An acidic helix beside a strand with available backbone groups posed a double problem: a binder had to complement a cluster of carboxylates while coming close enough to hydrogen-bond to the main chain. This site belonged to the FeS assembly SUF system protein from Micrococcaceae.

Target sequence: MTETVQARPSQEEIEEVLKEVIDPELGVNIVDLGLLYGMRWDDNGVLILDLTLTTAACPLQDVIEEQVEANLDSVVAEWRVNWVWMPPWDPNALLRTVAI

Starting nanobody, numbered sequentially rather than by an antibody convention: QVQLVESGGGLVQTGGSLRLSCAASGRTFSIKKMGWFRQAPGKEREFVSSIKMNNGGTFYANSVKGRFTISRDNAKNTVYLQMNSLKAEDTAVYYCAASDRAAGSHIEPDDVDYWGQGTQVTVSS

The predicted pose of the binder on its target:
Amino acid sequence: MTETVQARPSQEEIEEVLKEVIDPELGVNIVDLGLLYGMRWDDNGVLILDLTLTTAACPLQDVIEEQVEANLDSVVAEWRVNWVWMPPWDPNALLRTVAI
Amino acid sequence: QVQLVESGGGLVQTGGSLRLSCAASGRTFSIKKMGWFRQAPGKEREFVSSIKMNNGGTFYANSVKGRFTISRDNAKNTVYLQMNSLKAEDTAVYYCAASDRAAGSHIEPDDVDYWGQGTQVTVSS
């Protein structure tokens, strides 16, 4: 039953799209690195992505934002990145990703 | 390093139309989004409309959807706001805004890197 649905993608669908976004320093996608702290839809139907970085550097924000745009624009009508610096990224998220 | 110059404001009757322009100069290659905010006397500055410079995607505040149209001329680094069916509530100073961030579909006030000086739009009955 998808012919009439202008449905919001599920959280799982959005996460799969975001796995195409690669942290340029580590070469691992931002979901598996634990850089995606959360997502939510606001009252206006805008998808808000809570992202962090392995290090707070301006060039990394630009690169990741451009990749999110490239992959998400065709999936979600309206979206925004909200950069979150607290809590700081936990390098142990990478160790847990590798262990699994 | 980027300057924004608005033009096209003025006095218009309810139901009328105006077209605002905003020309960007300086290091304009970094601009990812341009748009318009407005501030009525005694109110906070509010988002009106924005356009993404890479693909032309447009976004509007609910209060202006269907009445206002944002467009761009990338060759001139200029955006336009066509304002139709104007109401008294549209009276405000309109500010051009630009952002170097690709951080979303539209511009948040905290993401604005450059503001114009503003142009007055007055809608009278």

All structures and effects on binding were computed, not measured.

At the start, the nanobody's Lys32, Lys52 and Arg101 formed salt bridges with the helix at Glu65, Glu66, Glu69 and Asp73. Its CDR3 loop paired with the target backbone at Trp79 and Val81. Each variant was made from the best design so far, called the parent.

The first variant put tyrosine in place of Gly104, a CDR3 residue that only grazed the target's Trp79 and Arg80. Predicted binding was reduced. No reliable pose emerged, possibly because a ring was hard to accommodate between two residues hydrogen-bonded to the strand.

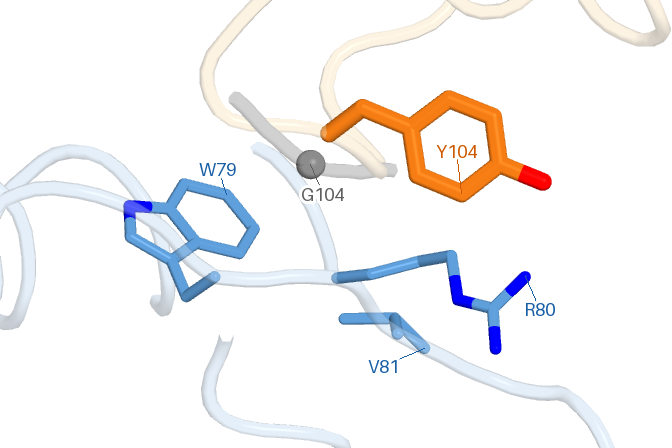
Tyrosine in place of Gly104 near target Trp79, Arg80 and Val81, with the old residue gray, the new one orange and the target blue. These views use one predicted model apiece and draw its polar contacts as dashes; only those that persist from model to model count as bonds in the text.

Glutamate in place of Gly104 came next, with alanine in place of Glu108, which had formed a salt bridge with target Arg80. The predicted loss was large, and the binding geometry was uncertain. Adding a carboxylate near an acidic surface and removing an ion pair could each have contributed.

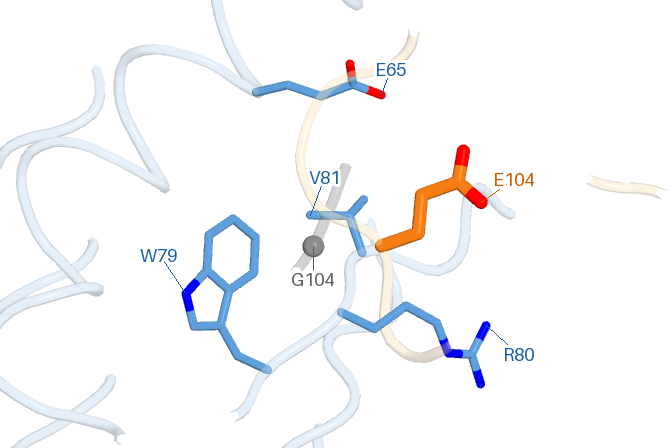
Glutamate in place of Gly104, overlaid on the parent's pose, with target Glu65, Trp79, Arg80 and Val81.

Isoleucine in place of Gly104 changed only the light contact with target Trp79 and Arg80. The calculation strongly disfavored it and gave no dependable complex. Together, the replacements suggested that this position needed glycine's small size or backbone freedom.

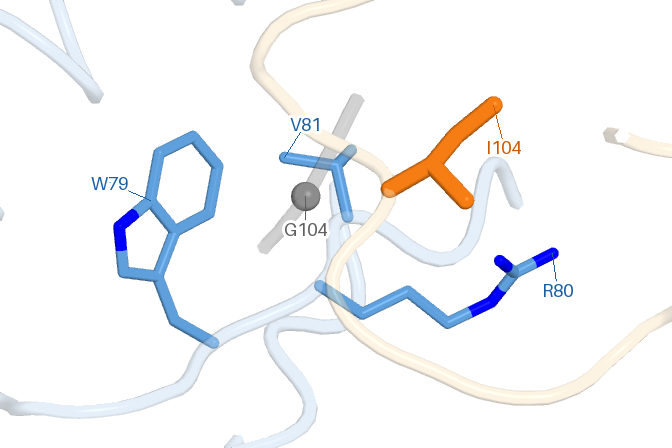
Isoleucine in place of Gly104, beside target Trp79, Arg80 and Val81.

Leucine in place of Phe59 in CDR2 was paired with aspartate in place of Ser105 in CDR3. Both original residues lay against target Glu78, and the serine also hydrogen-bonded to the backbone of Trp79. Predicted affinity decreased sharply. The nanobody could not be placed with confidence, leaving charge repulsion and lost aromatic packing as possible causes.

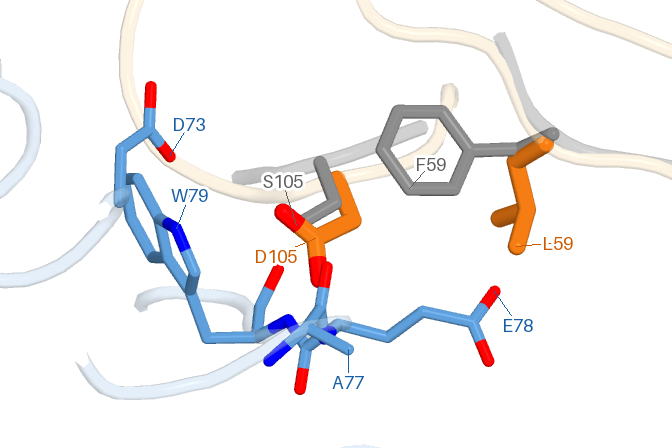
Leucine in place of Phe59 and aspartate in place of Ser105, overlaid on the parent's pose, with target Asp73, Ala77, Glu78 and Trp79.

Further along CDR3, phenylalanine in place of His106 accompanied arginine in place of Ile107. The histidine had brushed target Val46 and Glu78, while the isoleucine had no consistent partner. Predicted binding improved, and this variant became the parent.

Arg107 rested against target Asn44 and formed a salt bridge with Glu78, whereas Phe106 made no lasting contact. The pose also shifted. Target Glu69 passed from the binder's Lys52 to Lys32, Lys52 gained a hydrogen bond to the backbone of target Ala77, and Arg101 lost its salt bridge with target Glu65. The arginine's ion pair was a plausible source of the gain, but neither substitution was tested alone.

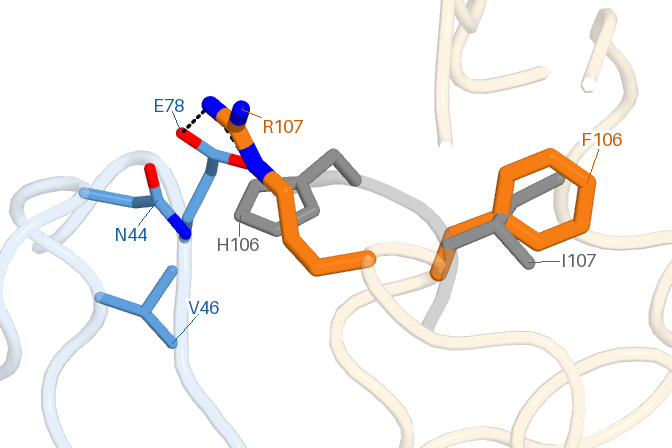
Phenylalanine in place of His106 and arginine in place of Ile107, with the earlier binder overlaid on the new pose near target Asn44, Val46 and Glu78.

Aspartate in place of Glu108 shortened a side chain that, in the new parent, no longer held the target steadily. The result was a predicted loss. Asp108 made no regular contact either, so the contacts did not explain it.

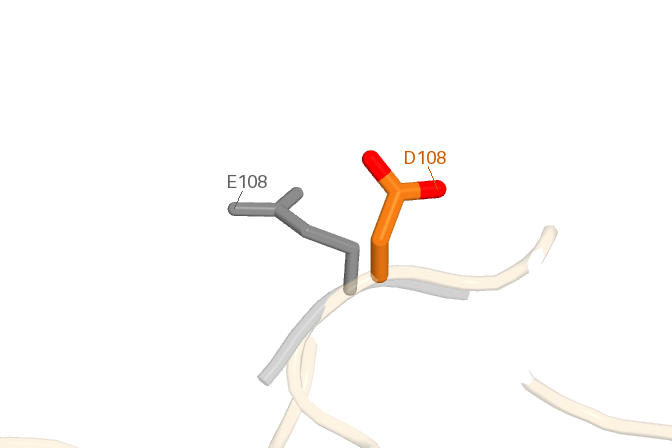
Aspartate in place of Glu108, with no target residue close enough to draw.

Another variant combined valine in place of Ala103 with leucine in place of Arg107, the partner of target Asn44 and Glu78. The alanine had nestled against target Glu65, Trp79 and Val81, sharing a backbone hydrogen bond with Val81. The pair was predicted to be very damaging, and no credible pose was found. Leucine could not keep the salt bridge, and branched valine may have crowded the strand.

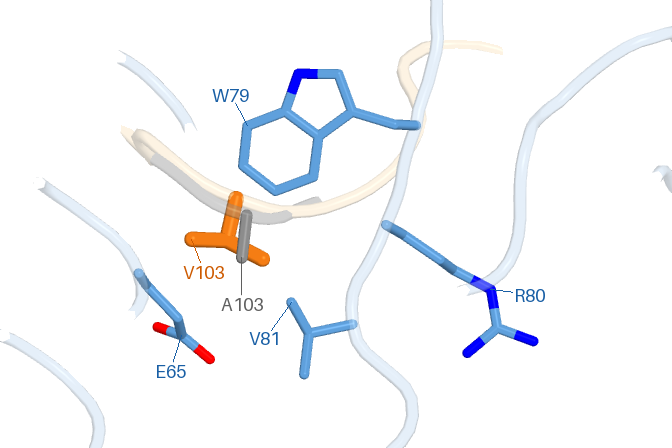
Valine in place of Ala103, near target Glu65, Trp79, Arg80 and Val81.

Tyrosine in place of Phe59 was tried with leucine in place of Ala102. The phenylalanine had leaned on target Ala77 and Glu78, and the alanine on the helix at Glu65, Glu66 and Glu69. Predicted binding was greatly reduced, with no well-defined complex. Both substitutions added bulk at existing contacts, and either might have exceeded the available room.

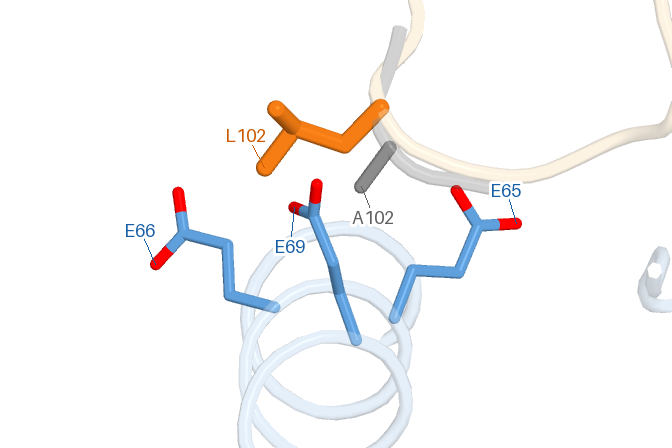
Leucine in place of Ala102, facing target Glu65, Glu66 and Glu69.

Asparagine in place of Phe59 and phenylalanine in place of Ala103 altered, respectively, the contact with target Ala77 and Glu78 and that with Glu65, Trp79 and Val81. A large predicted loss followed. The pose was unresolved, perhaps because one position lost a useful ring or the other could not house one.

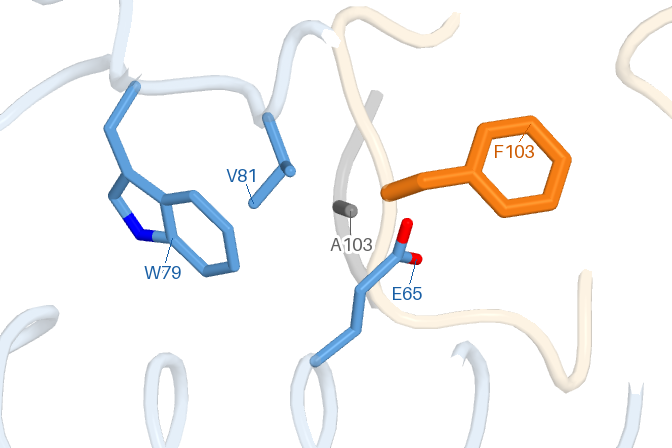
Phenylalanine in place of Ala103, with target Glu65, Trp79 and Val81.

Glutamine in place of Ala103 and methionine in place of Gly104 lengthened neighboring residues that lay along the target strand from Trp79 to Val81. This variant was heavily disfavored by the calculation and had no convincing pose. Given the earlier results at position 104, losing glycine might have been enough, so glutamine's own effect remained unknown.

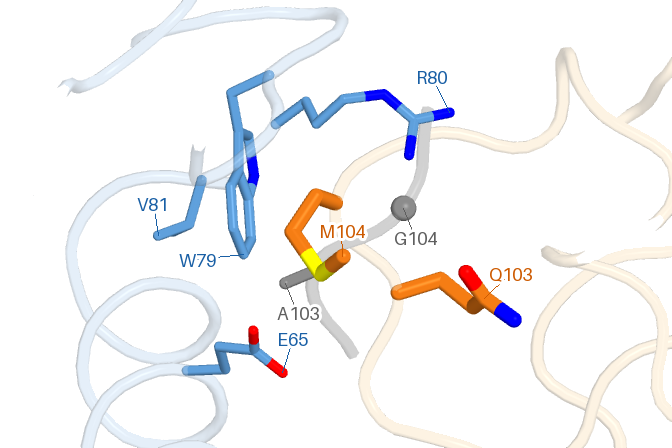
Glutamine in place of Ala103 and methionine in place of Gly104, beside target Glu65, Trp79, Arg80 and Val81.

In CDR1, aspartate in place of Ser30 changed a residue with no persistent target contact. Predicted binding was essentially unchanged, and the parent was retained. Asp30 also found no partner. The backbone hydrogen bond between binder Ala103 and target Val81 disappeared, apparently at little cost.

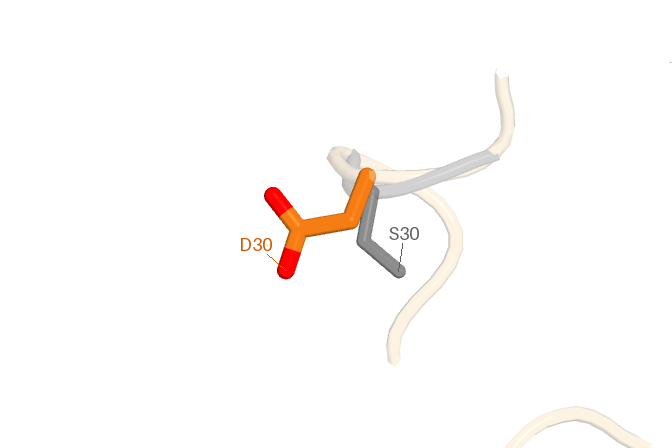
Aspartate in place of Ser30, with no target residue within drawing range.

Asparagine in place of Phe59 returned, now with threonine in place of Arg107. Both parent residues had touched target Glu78, with the ring also reaching Ala77 and the arginine Asn44. Predicted affinity decreased steeply, and no trustworthy arrangement emerged. Lost packing, the missing salt bridge or both could have been responsible.

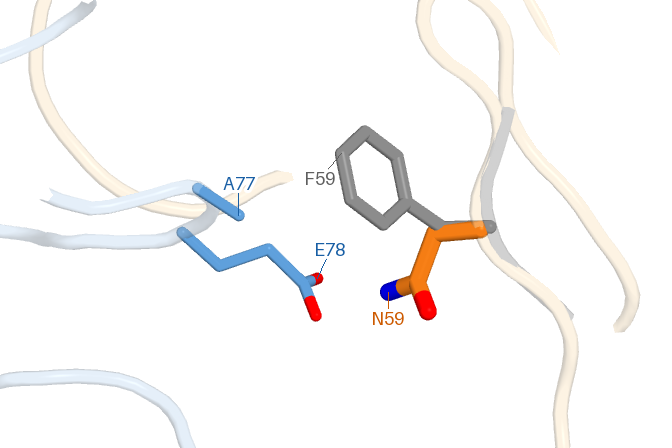
Asparagine in place of Phe59, overlaid on the parent's pose, with target Ala77 and Glu78.

Aspartate in place of Ser105 was then examined alone, in a parent whose serine sat against target Val46 and Arg80. It was predicted to be highly damaging. Without a reliable pose the cause was uncertain, but a carboxylate may have been costly to bury on this largely acidic face, even near Arg80.

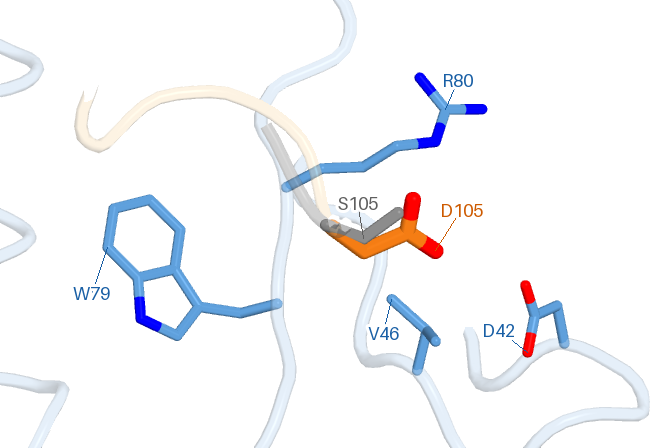
Aspartate in place of Ser105, overlaid on the parent's pose, with target Asp42, Val46, Trp79 and Arg80.

Tryptophan in place of Phe59 enlarged the ring lying against target Ala77 and Glu78. Predicted binding was much reduced, and the nanobody's placement became doubtful. Aromatic character alone seemed insufficient here, with size and shape probably mattering too.

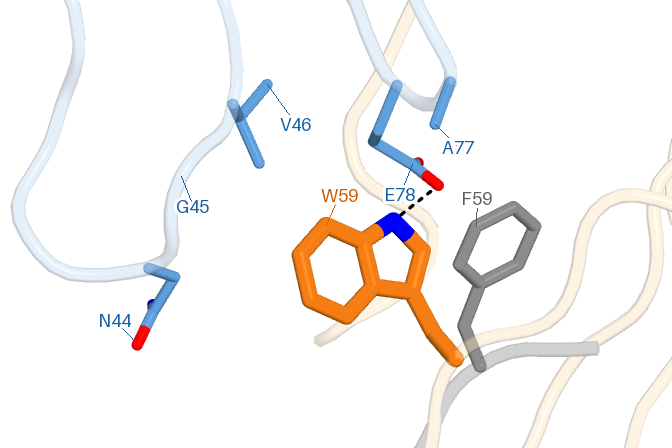
Tryptophan in place of Phe59, near target Asn44, Val46, Ala77 and Glu78.

Glycine in place of Ala103 removed the methyl group from a residue touching target Glu65, Trp79 and Val81. The calculation favored this variant, which became the parent. Gly103 kept the backbone hydrogen bond with Val81 and formed another from its backbone to Glu65. A smaller, more flexible residue may have let the main chain turn toward that carboxylate.

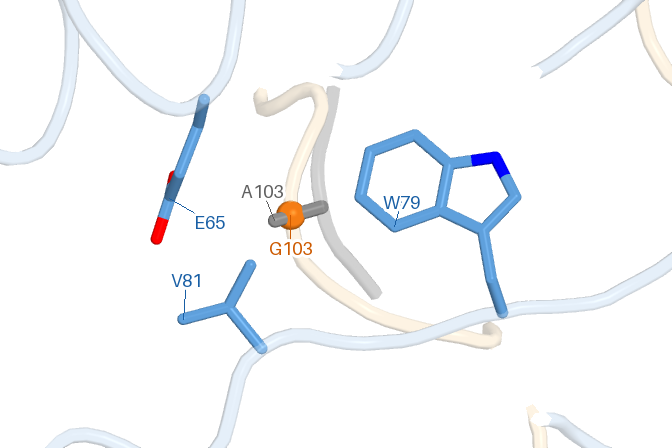
Glycine in place of Ala103, beside target Glu65, Trp79 and Val81.

Asparagine in place of Gly103 was combined with aspartate in place of Ser30. The glycine had hydrogen-bonded to target Glu65 and Val81, while the serine still lacked a steady partner. Predicted affinity increased, and both substitutions were kept.

Asn103 packed against Glu65 and Val81, hydrogen-bonding to the former and to the backbone of the latter. Asp30 stayed unengaged, and binder Ser105 lost its packing with target Arg80. Because Asp30 alone had been neutral in an earlier parent, the short amide at position 103 was the likelier source of the gain.

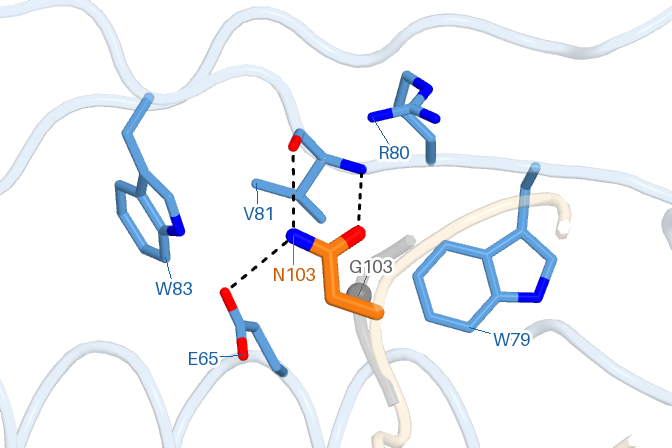
Asparagine in place of Gly103, with target Glu65, Trp79, Arg80, Val81 and Trp83.

That variant, carrying Asp30, Asn103, Phe106 and Arg107, was the best overall. Its predicted binding was greatly improved over the start, although confidence in the modelled interface was only moderate.

Final sequence: QVQLVESGGGLVQTGGSLRLSCAASGRTFDIKKMGWFRQAPGKEREFVSSIKMNNGGTFYANSVKGRFTISRDNAKNTVYLQMNSLKAEDTAVYYCAASDRANGSFREPDDVDYWGQGTQVTVSS

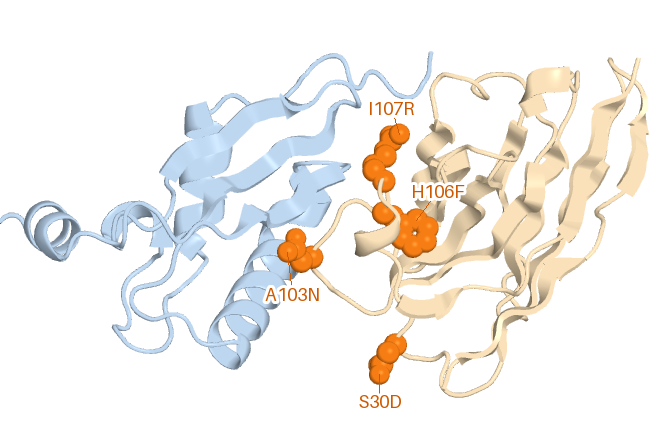
The whole final complex, with the target pale blue, the binder pale orange and side chains that differ from the start as orange spheres.

The predictions favored a binder that met this target's acids with positive side chains: Lys32 at Glu69, Lys52 at Asp73 and Arg107 at Glu78. Phenylalanine suited binder position 59, against target Ala77 and Glu78, although tryptophan was the only alternative tested alone. In CDR3 they favored compact residues, with Ala102 on the helix, glycine at 104 and Ser105 against target Val46. Position 103 fared best when it hydrogen-bonded to both Glu65 and Val81 of the target, as glycine and asparagine did.

The calculation disfavored every replacement tried for the binder's Gly104, tryptophan at 59, and aspartate at 105 or 108. Variants with leucine at 102, with valine, phenylalanine or glutamine at 103, or with a neutral replacement for Arg107 also showed large predicted losses, but those warnings rested on paired substitutions.